# Fitting a nanobody to an S4 domain

How does a binder grip a surface that mixes charged side chains with small greasy ones? This site, on an RNA-binding S4 domain-containing protein from Alphaproteobacteria, is mostly strands and loops, with arginines and acids lying beside valines and a leucine. Charges need partners or water, while hydrocarbon favours burial.

Target sequence: MPETPTEGLRLDKWLWRARFFKTRGLAAKTAEKGFRLNGERSRKTHALVRPGDVLTFRQGAEVRVVRVRALGTRRGPAPEAATLFEDLDPPTAGAGR

Starting nanobody: QVQLQESGGGLVQAGGSLRLSCAASGRLSSTRVKGWFRQAPGKEREFVAAVSSRGGRTYNADSVKGRFTISRDNAKNTVSLQMNSLKPEDTAVYYCAALSRSYDDPYISFYWGQGTQVTVSS

Computed backbone of the complex, before any changes:
């Protein structure tokens, strides 16, 4: 039997739940251009992420470095989504971001 | 040519301490985030700690919180990991990592050192 996704959440779905991208399609397209999971290169949009994992990916012109805190249960409002990750390289307040 | 070089690994008894160091050179000296990952035999590589050049914030995995302290010295282009109260489960190869800025790598810049072995005996 192939591996099941029961221990984690698909990368494209998690990125969408965490509100890094408006749609799963955008998340998948961005992941196909390349990302890193705990430093390992991947383009697999269905790669499983788990709490504690570190993701490096592009969001627009920015490189985001985030640690997964939780997988969540849905794409909720922004305050709920912000609880799903820890930003390891947050933008500075003076940049208007 | 090696642009990240780890040092300070070795054998230590449980409860002991070690300090890892990582020297960055070339374009890696200016990366925004530097840190440490580790990989124990038969396990996946896991995050240990990171430090950001923006604001100097540090981050630790839950499993090492309170025991490991990451620091950086921008003048020397080094990042260090002070590891206290070591446990046998901390045994792993420790890898220094550096992230470049977004414009340098189509895969998202992420660079590894060669690794340094840390062995904690009971």
């Amino acid at each position: 039997m192939p591996e099941t996704p029961t221990e984690g959440l698909r990368l494209d779905k998690w990125l969408w739940r965490a509100r890094f991208f408006k749609t799963r399609g955008l998340a998948a397209k961005t992941a196909e251009k390349g990302f890193r999971l705990n430093g390992e290169r991947s383009r697999k949009t269905h790669a499983l992420v788990r709490p504690g994992d570190v993701l490096t990916f592009r969001q627009g012109a920015e490189v985001r470095v985030v640690r997964v805190r939780a997988l969540g249960t849905r794409r909720g409002p922004a305050p709920e989504a912000a609880t799903l990750f820890e930003d390891l390289d947050p933008p500075t307040a003076g940049a208007g971001r | 040519q090696v642009q990240l070089q780890e040092s300070g690994g070795g054998l230590v008894q449980a409860g002991g301490s070690l300090r890892l160091s990582c020297a960055a050179s070339g374009r890696l000296s200016s990366t925004r985030v530097k840190g440490w990952f580790r990989q124990a035999p038969g396990k996946e590589r896991e995050f240990v700690a990171a430090v950001s050049s923006r604001g100097g914030r540090t981050y630790n995995a839950d499993s090492v919180k309170g025991r490991f302290t990451i620091s950086r010295d921008n003048a020397k282009n080094t990042v260090s990991l002070q590891m206290n109260s070591l446990k046998p489960e901390d045994t792993a190869v420790y890898y220094c990592a550096a992230l470049s800025r977004s414009y340098d790598d189509p895969y998202i810049s992420f660079y590894w050192g060669q690794g340094t072995q840390v062995t904690v005996s009971s």

All structures and outcomes here are computed predictions, not measurements. Numbering runs sequentially along each chain, with no antibody scheme. Every mutation is in the binder, and each mutant is built on and compared with the best design so far.

## R32K/F110L

Problem: Does the binder bind better with R32K/F110L?

Solution: No, it is predicted to bind worse. Originally, R32 in CDR1 forms a salt bridge with target D89, and F110 in CDR3 rests against target R36 and G39. Lysine keeps the charge and leucine the greasiness, yet the mutant cannot be placed reliably, so neither can be singled out.

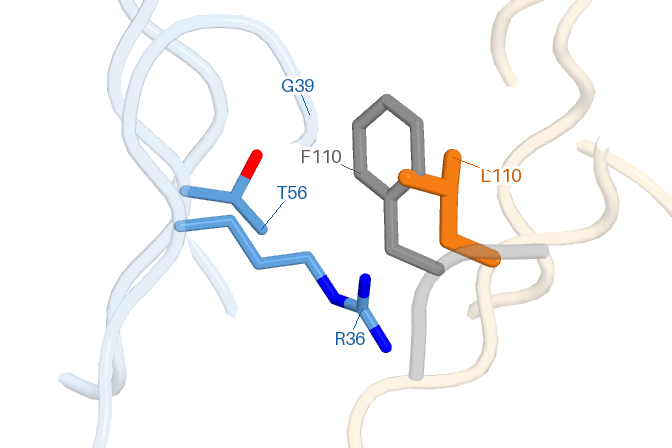
F110L near target R36, G39 and T56, with the old side chain gray, the new one orange and target residues blue. Here and below, any dashes link polar atoms that lie close in one sampled model; a bond that most other predictions lack is treated as absent in the text.

## P106K/F110Y

Problem: How does P106K/F110Y affect binding?

Solution: Favourably: predicted binding improves, and both mutations are kept. In CDR3, P106 only grazed target R58, while F110 lay against target R36 and G39. Neither replacement makes a steady contact, and binder Y107 leaves target R41, so the contacts do not explain the gain.

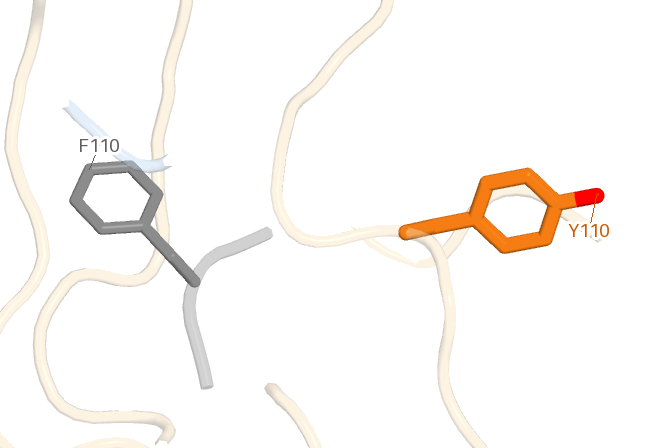
F110Y, with the earlier binder overlaid on the new pose and no target residue near enough to draw.

## S100G

Problem: Does the S100G mutant hold the target more tightly?

Solution: Seemingly not; its predicted grip loosens. S100 in CDR3 brushes target T56, V63, V65 and D89, whereas glycine brushes only V63. Removing the side chain may also make the loop floppier.

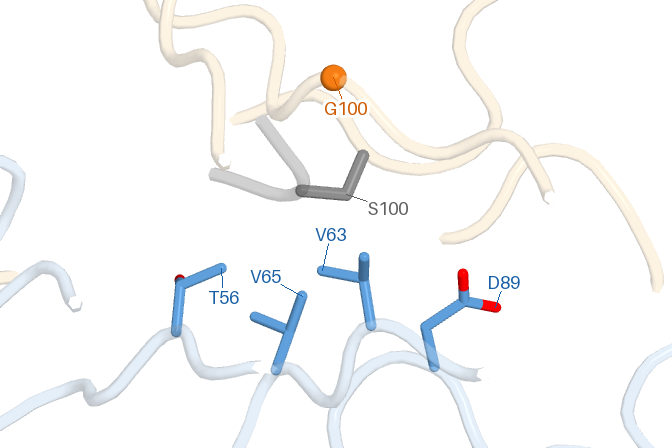
S100G beside target T56, V63, V65 and D89.

## Y59M

Problem: Is binding better with Y59M?

Solution: No, it is predicted to be about the same, so tyrosine stays. Y59 in CDR2 lies along target E86, D87 and L88 and hydrogen-bonds to the D87 backbone. Methionine gives up D87 but reaches target V66 and R67 as the pose shifts. New packing plausibly offsets the lost bond.

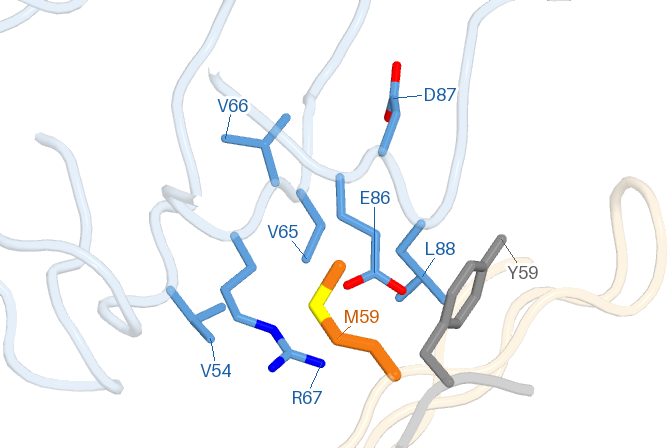
Y59M with target V66, R67, E86, D87 and L88.

## L99H/S102H

Problem: What does L99H/S102H do to binding?

Solution: The predicted effect is unfavourable. In CDR3, L99 makes a backbone hydrogen bond to target T56; histidine instead leans on target V63 and V65. Position 102 loses its light touch on target R58 and V63. A polar ring may suit the valines poorly, though either mutation could be responsible.

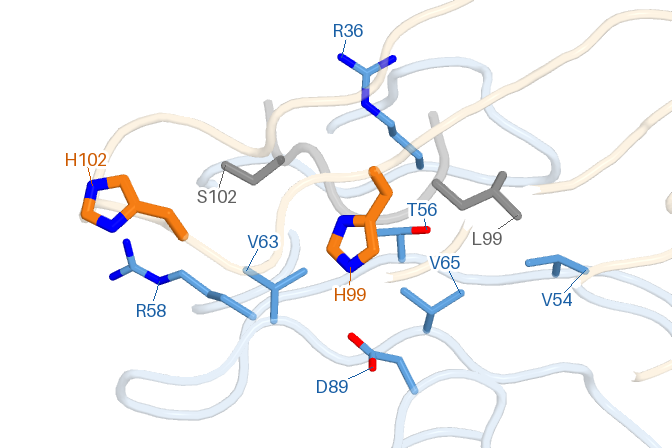
L99H/S102H around target T56, R58, V63 and V65.

## A50V/L99G

Problem: Does A50V/L99G tighten the grip?

Solution: Seemingly not; the predicted grip is far weaker. Beforehand, A50 in CDR2 just reaches target L88, and the L99 backbone bonds to target T56. The mutant has no dependable pose. Valine might crowd its neighbours, or glycine might slacken CDR3.

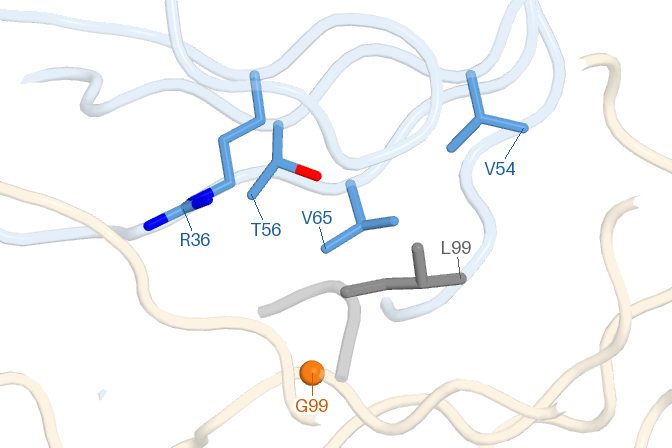
L99G near target R36, V54, T56 and V65.

## V33R

Problem: Does the binder do better with V33R?

Solution: No, predicted binding is far worse. V33 in CDR1 nestles against target V65 and D89. Arginine could in principle pair with that aspartate, but no convincing pose emerges. The spot probably lacks room for a long, charged side chain.

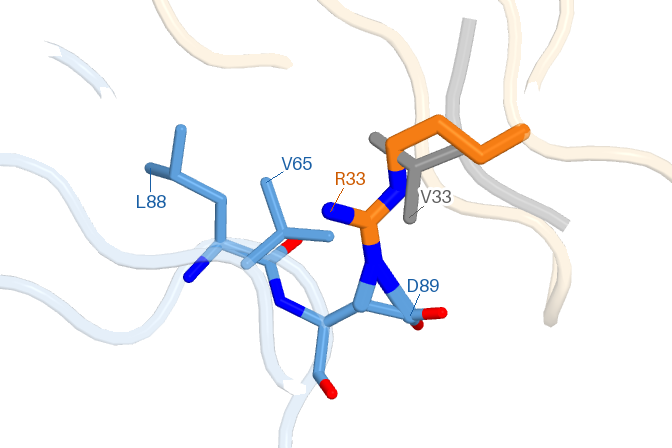
V33R beside target V65, L88 and D89.

## S52M/Y111W

Problem: What is the effect of S52M/Y111W?

Solution: It is unfavourable: predicted binding suffers. S52 in CDR2 hydrogen-bonds to target D89, while methionine merely rests on target L88 and D89. In CDR3, Y111 meets target R36, but tryptophan finds no lasting contact. Either loss could outweigh the contacts gained elsewhere in CDR3.

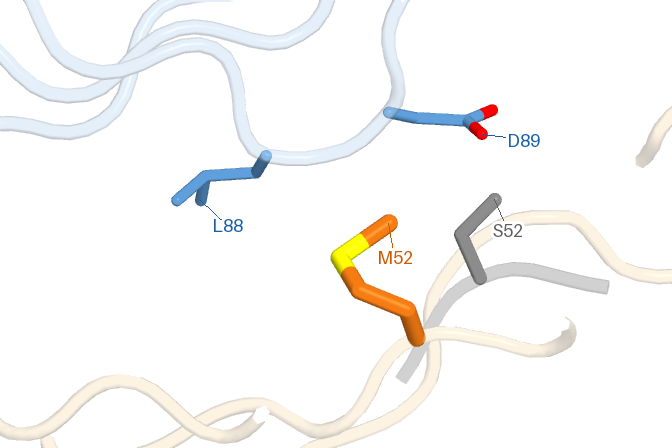
S52M with target L88 and D89.

## R32I

Problem: Does the R32I mutant hold on more firmly?

Solution: Seemingly not; its predicted grip is similar, and arginine stays. Isoleucine still touches target D89 but cannot form the salt bridge. The pose shifts, adding hydrogen bonds from binder R45 to target N38 and binder R54 to target P90, which may compensate.

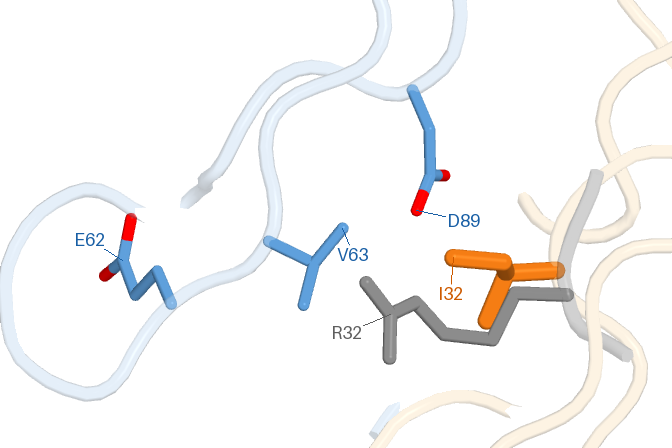
R32I near target E62, V63 and D89.

## R101D/Y107F

Problem: Is the target bound better with R101D/Y107F?

Solution: Yes, predicted binding is better, and both CDR3 mutations carry forward. R101 skimmed target R36 and T56, while aspartate has no steady partner. Y107 had no stable contact, but phenylalanine settles against target G34 and R41 in a shifted pose. That packing may help, as may removing positive charge near an arginine-rich surface.

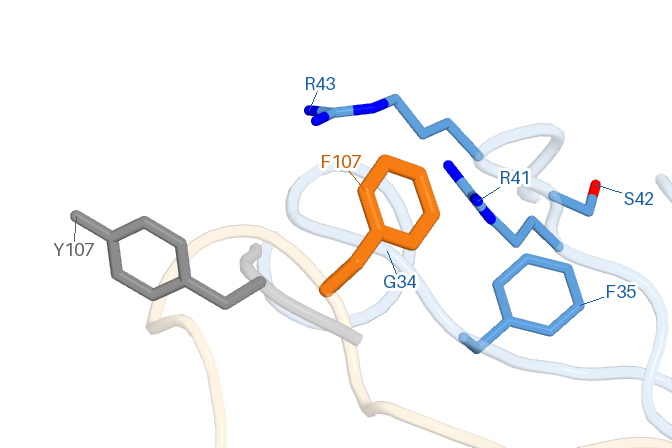
Y107F with target G34, F35, R41, S42 and R43, the earlier binder overlaid on the new pose.

## S52I/D105V

Problem: How does binding respond to S52I/D105V?

Solution: Very unfavourably, according to the prediction. Isoleucine trades the hydrogen bond between S52 and target D89 for packing against target L88. In CDR3, valine loses D105's faint contact with target R58. Both remove polar groups near charged partners, and either may be costly.

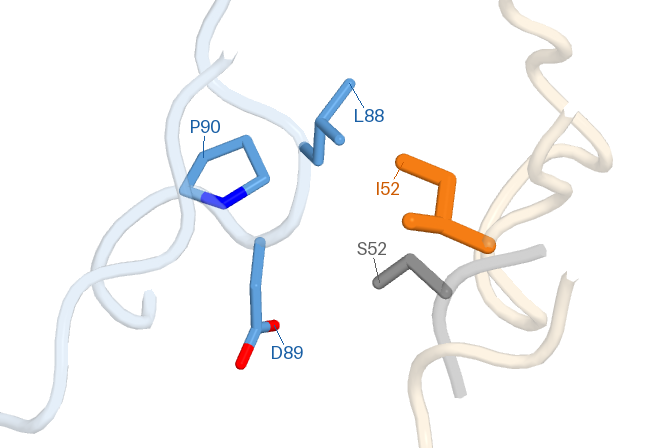
S52I beside target L88, D89 and P90.

## L99F/I108N

Problem: Does L99F/I108N give a tighter hold?

Solution: Seemingly not; the modelled hold loosens. Phenylalanine extends position 99's packing from target T56 to V63 and V65. Nearby in CDR3, asparagine keeps I108's backbone bond to target R36 but loses its packing on target T56, F57 and V63. Losing that greasy cover is a plausible cause, though the pair is not separated.

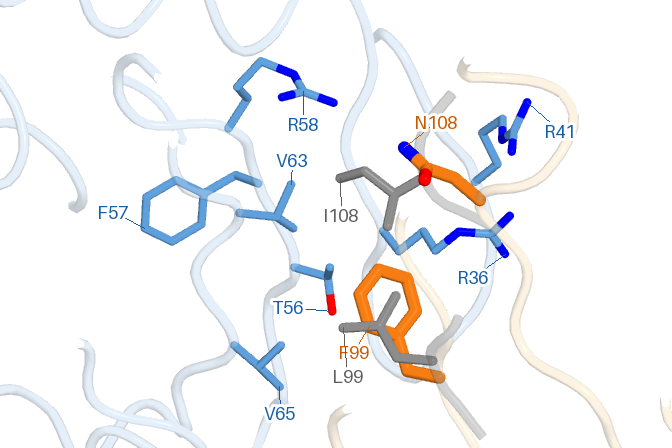
L99F/I108N among target R36, T56, F57, V63 and V65.

## S52N

Problem: Does binding improve with S52N?

Solution: Yes, it is predicted to improve, and N52 is kept. Serine bonded to target D89; the slightly longer asparagine bonds to the backbone of target L88. Binder R45 also gains a salt bridge with target E40, and binder L99 meets target V65. The compact amide appears to seat the binder better.

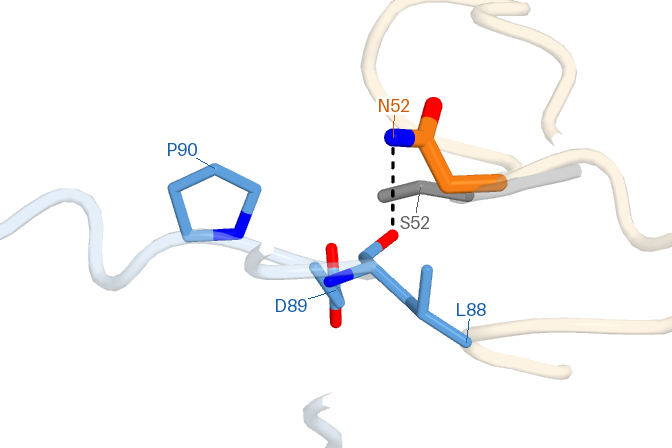
S52N with target L88, D89 and P90.

## Y110M

Problem: What effect does Y110M have?

Solution: A neutral one: predicted binding is essentially unaltered, so tyrosine remains. By now Y110 lies against target R36 and T56 and hydrogen-bonds to T56. Methionine covers target R36 and G39 without that bond, suggesting the hydroxyl is dispensable.

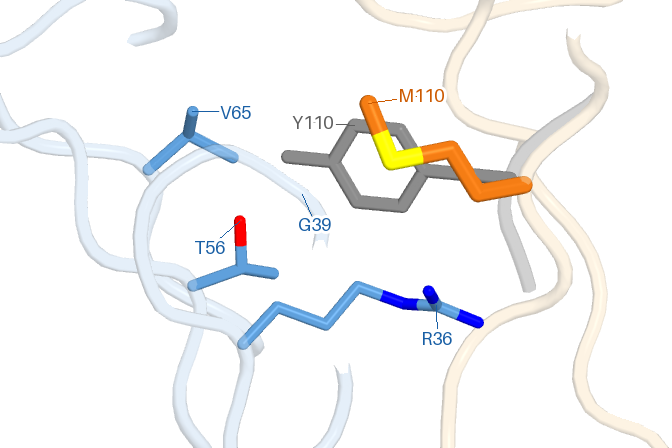
Y110M near target R36, G39, T56 and V65.

## R32A/S109A

Problem: Does the R32A/S109A mutant grip harder?

Solution: Seemingly not; its predicted grip weakens greatly. R32 now hydrogen-bonds to the target V63 backbone besides pairing with target D89, whereas S109 in CDR3 only grazes target R36. The mutant has no trustworthy pose. Truncating R32 is the likelier cause, though isoleucine's earlier showing suggests the problem may be lost bulk as much as lost charge.

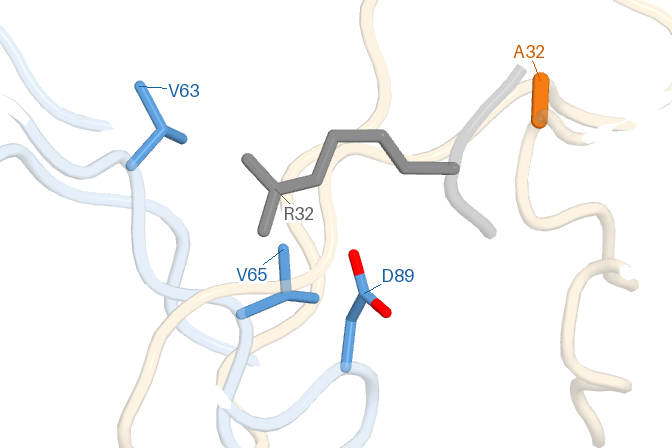
R32A near target V63, V65 and D89, with the mutant overlaid on the earlier design's pose.

## T31I/Y103F

Problem: Does the binder bind better with T31I/Y103F?

Solution: Yes, better in the prediction, and both are kept. Position 31 in CDR1 has no steady contact before or after. In CDR3, Y103 hardly reached target R58, but phenylalanine sits against target R58 and V63, and binder D104 gains a salt bridge with target R41. Dropping the hydroxyl may let the ring settle, although T31I could contribute indirectly.

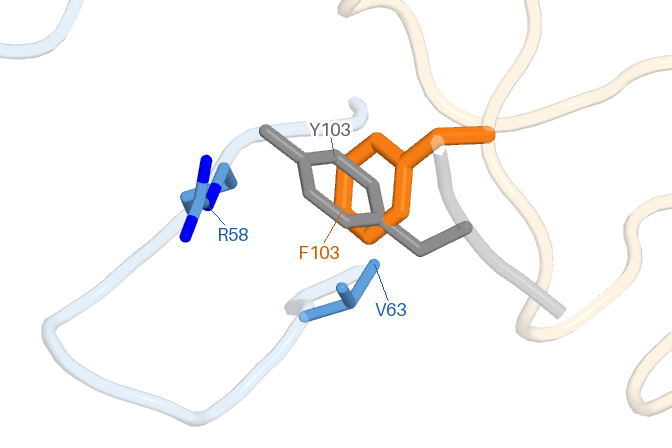
Y103F beside target R58 and V63.

## N52H

Problem: How does N52H change binding?

Solution: Unfavourably: predicted binding falls sharply. Histidine swaps asparagine's bond to the target L88 backbone for a hydrogen bond and packing with target D89. Meanwhile, binder R54 loses its salt bridge to D89, and binder R32 its bond to the target V63 backbone. The ring seems to gain its partner at its neighbours' expense.

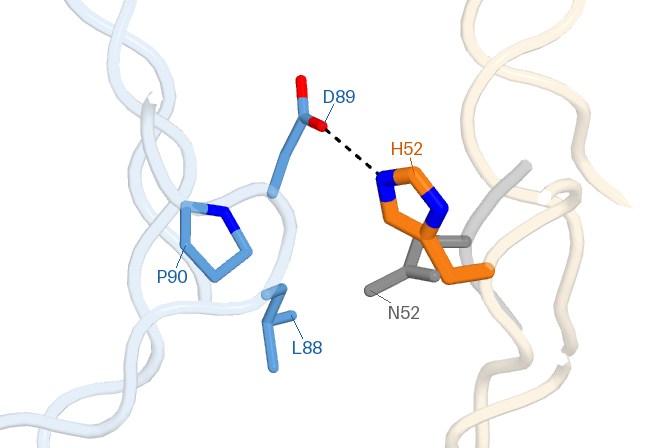
N52H with target L88, D89 and P90.

## The resulting design

The best design overall carries T31I/S52N/R101D/Y103F/P106K/Y107F/F110Y. It is predicted to bind far better than the start, with a confidently modelled interface.

Final nanobody: QVQLQESGGGLVQAGGSLRLSCAASGRLSSIRVKGWFRQAPGKEREFVAAVNSRGGRTYNADSVKGRFTISRDNAKNTVSLQMNSLKPEDTAVYYCAALSDSFDDKFISYYWGQGTQVTVSS

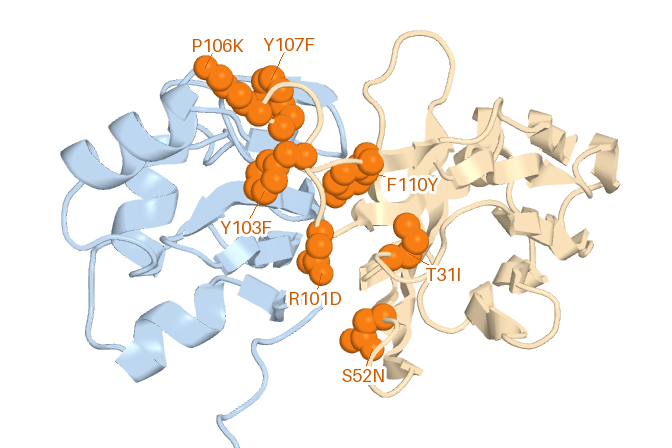
The whole final complex, with the target pale blue, the binder pale orange and side chains that differ from the start as orange spheres.

## What this target wants

Around target L88 and D89, the predictions favour a compact polar network. Binder R32 and R54 pair with D89, V33 fits beside it, and N52 and Y59 bond to the nearby target backbone. Asparagine does best at position 52. Histidine fares badly there, as do methionine and isoleucine in their double mutants, and arginine is best avoided at position 33.

Along the target's strands, the predictions favour hydrophobic CDR3 side chains. Binder L99, F103 and I108 cover the patch around target T56, R58, V63 and V65, while F107 lies across target G34 to R36 and R41 to R43. Binder position 110, against target R36, accepts tyrosine or methionine. Glycine at binder position 100 is disfavoured, and every pair replacing L99 or I108 fares worse.

The framework completes the modelled interface, with binder F37 and F47 on target V54 and binder W112 on target G39. Salt bridges join binder R45 to target E40, binder D62 to target R67 and, from CDR3, binder D104 to target R41. Overall, the predictions favour keeping these charges paired and avoiding new contacts that displace established ones.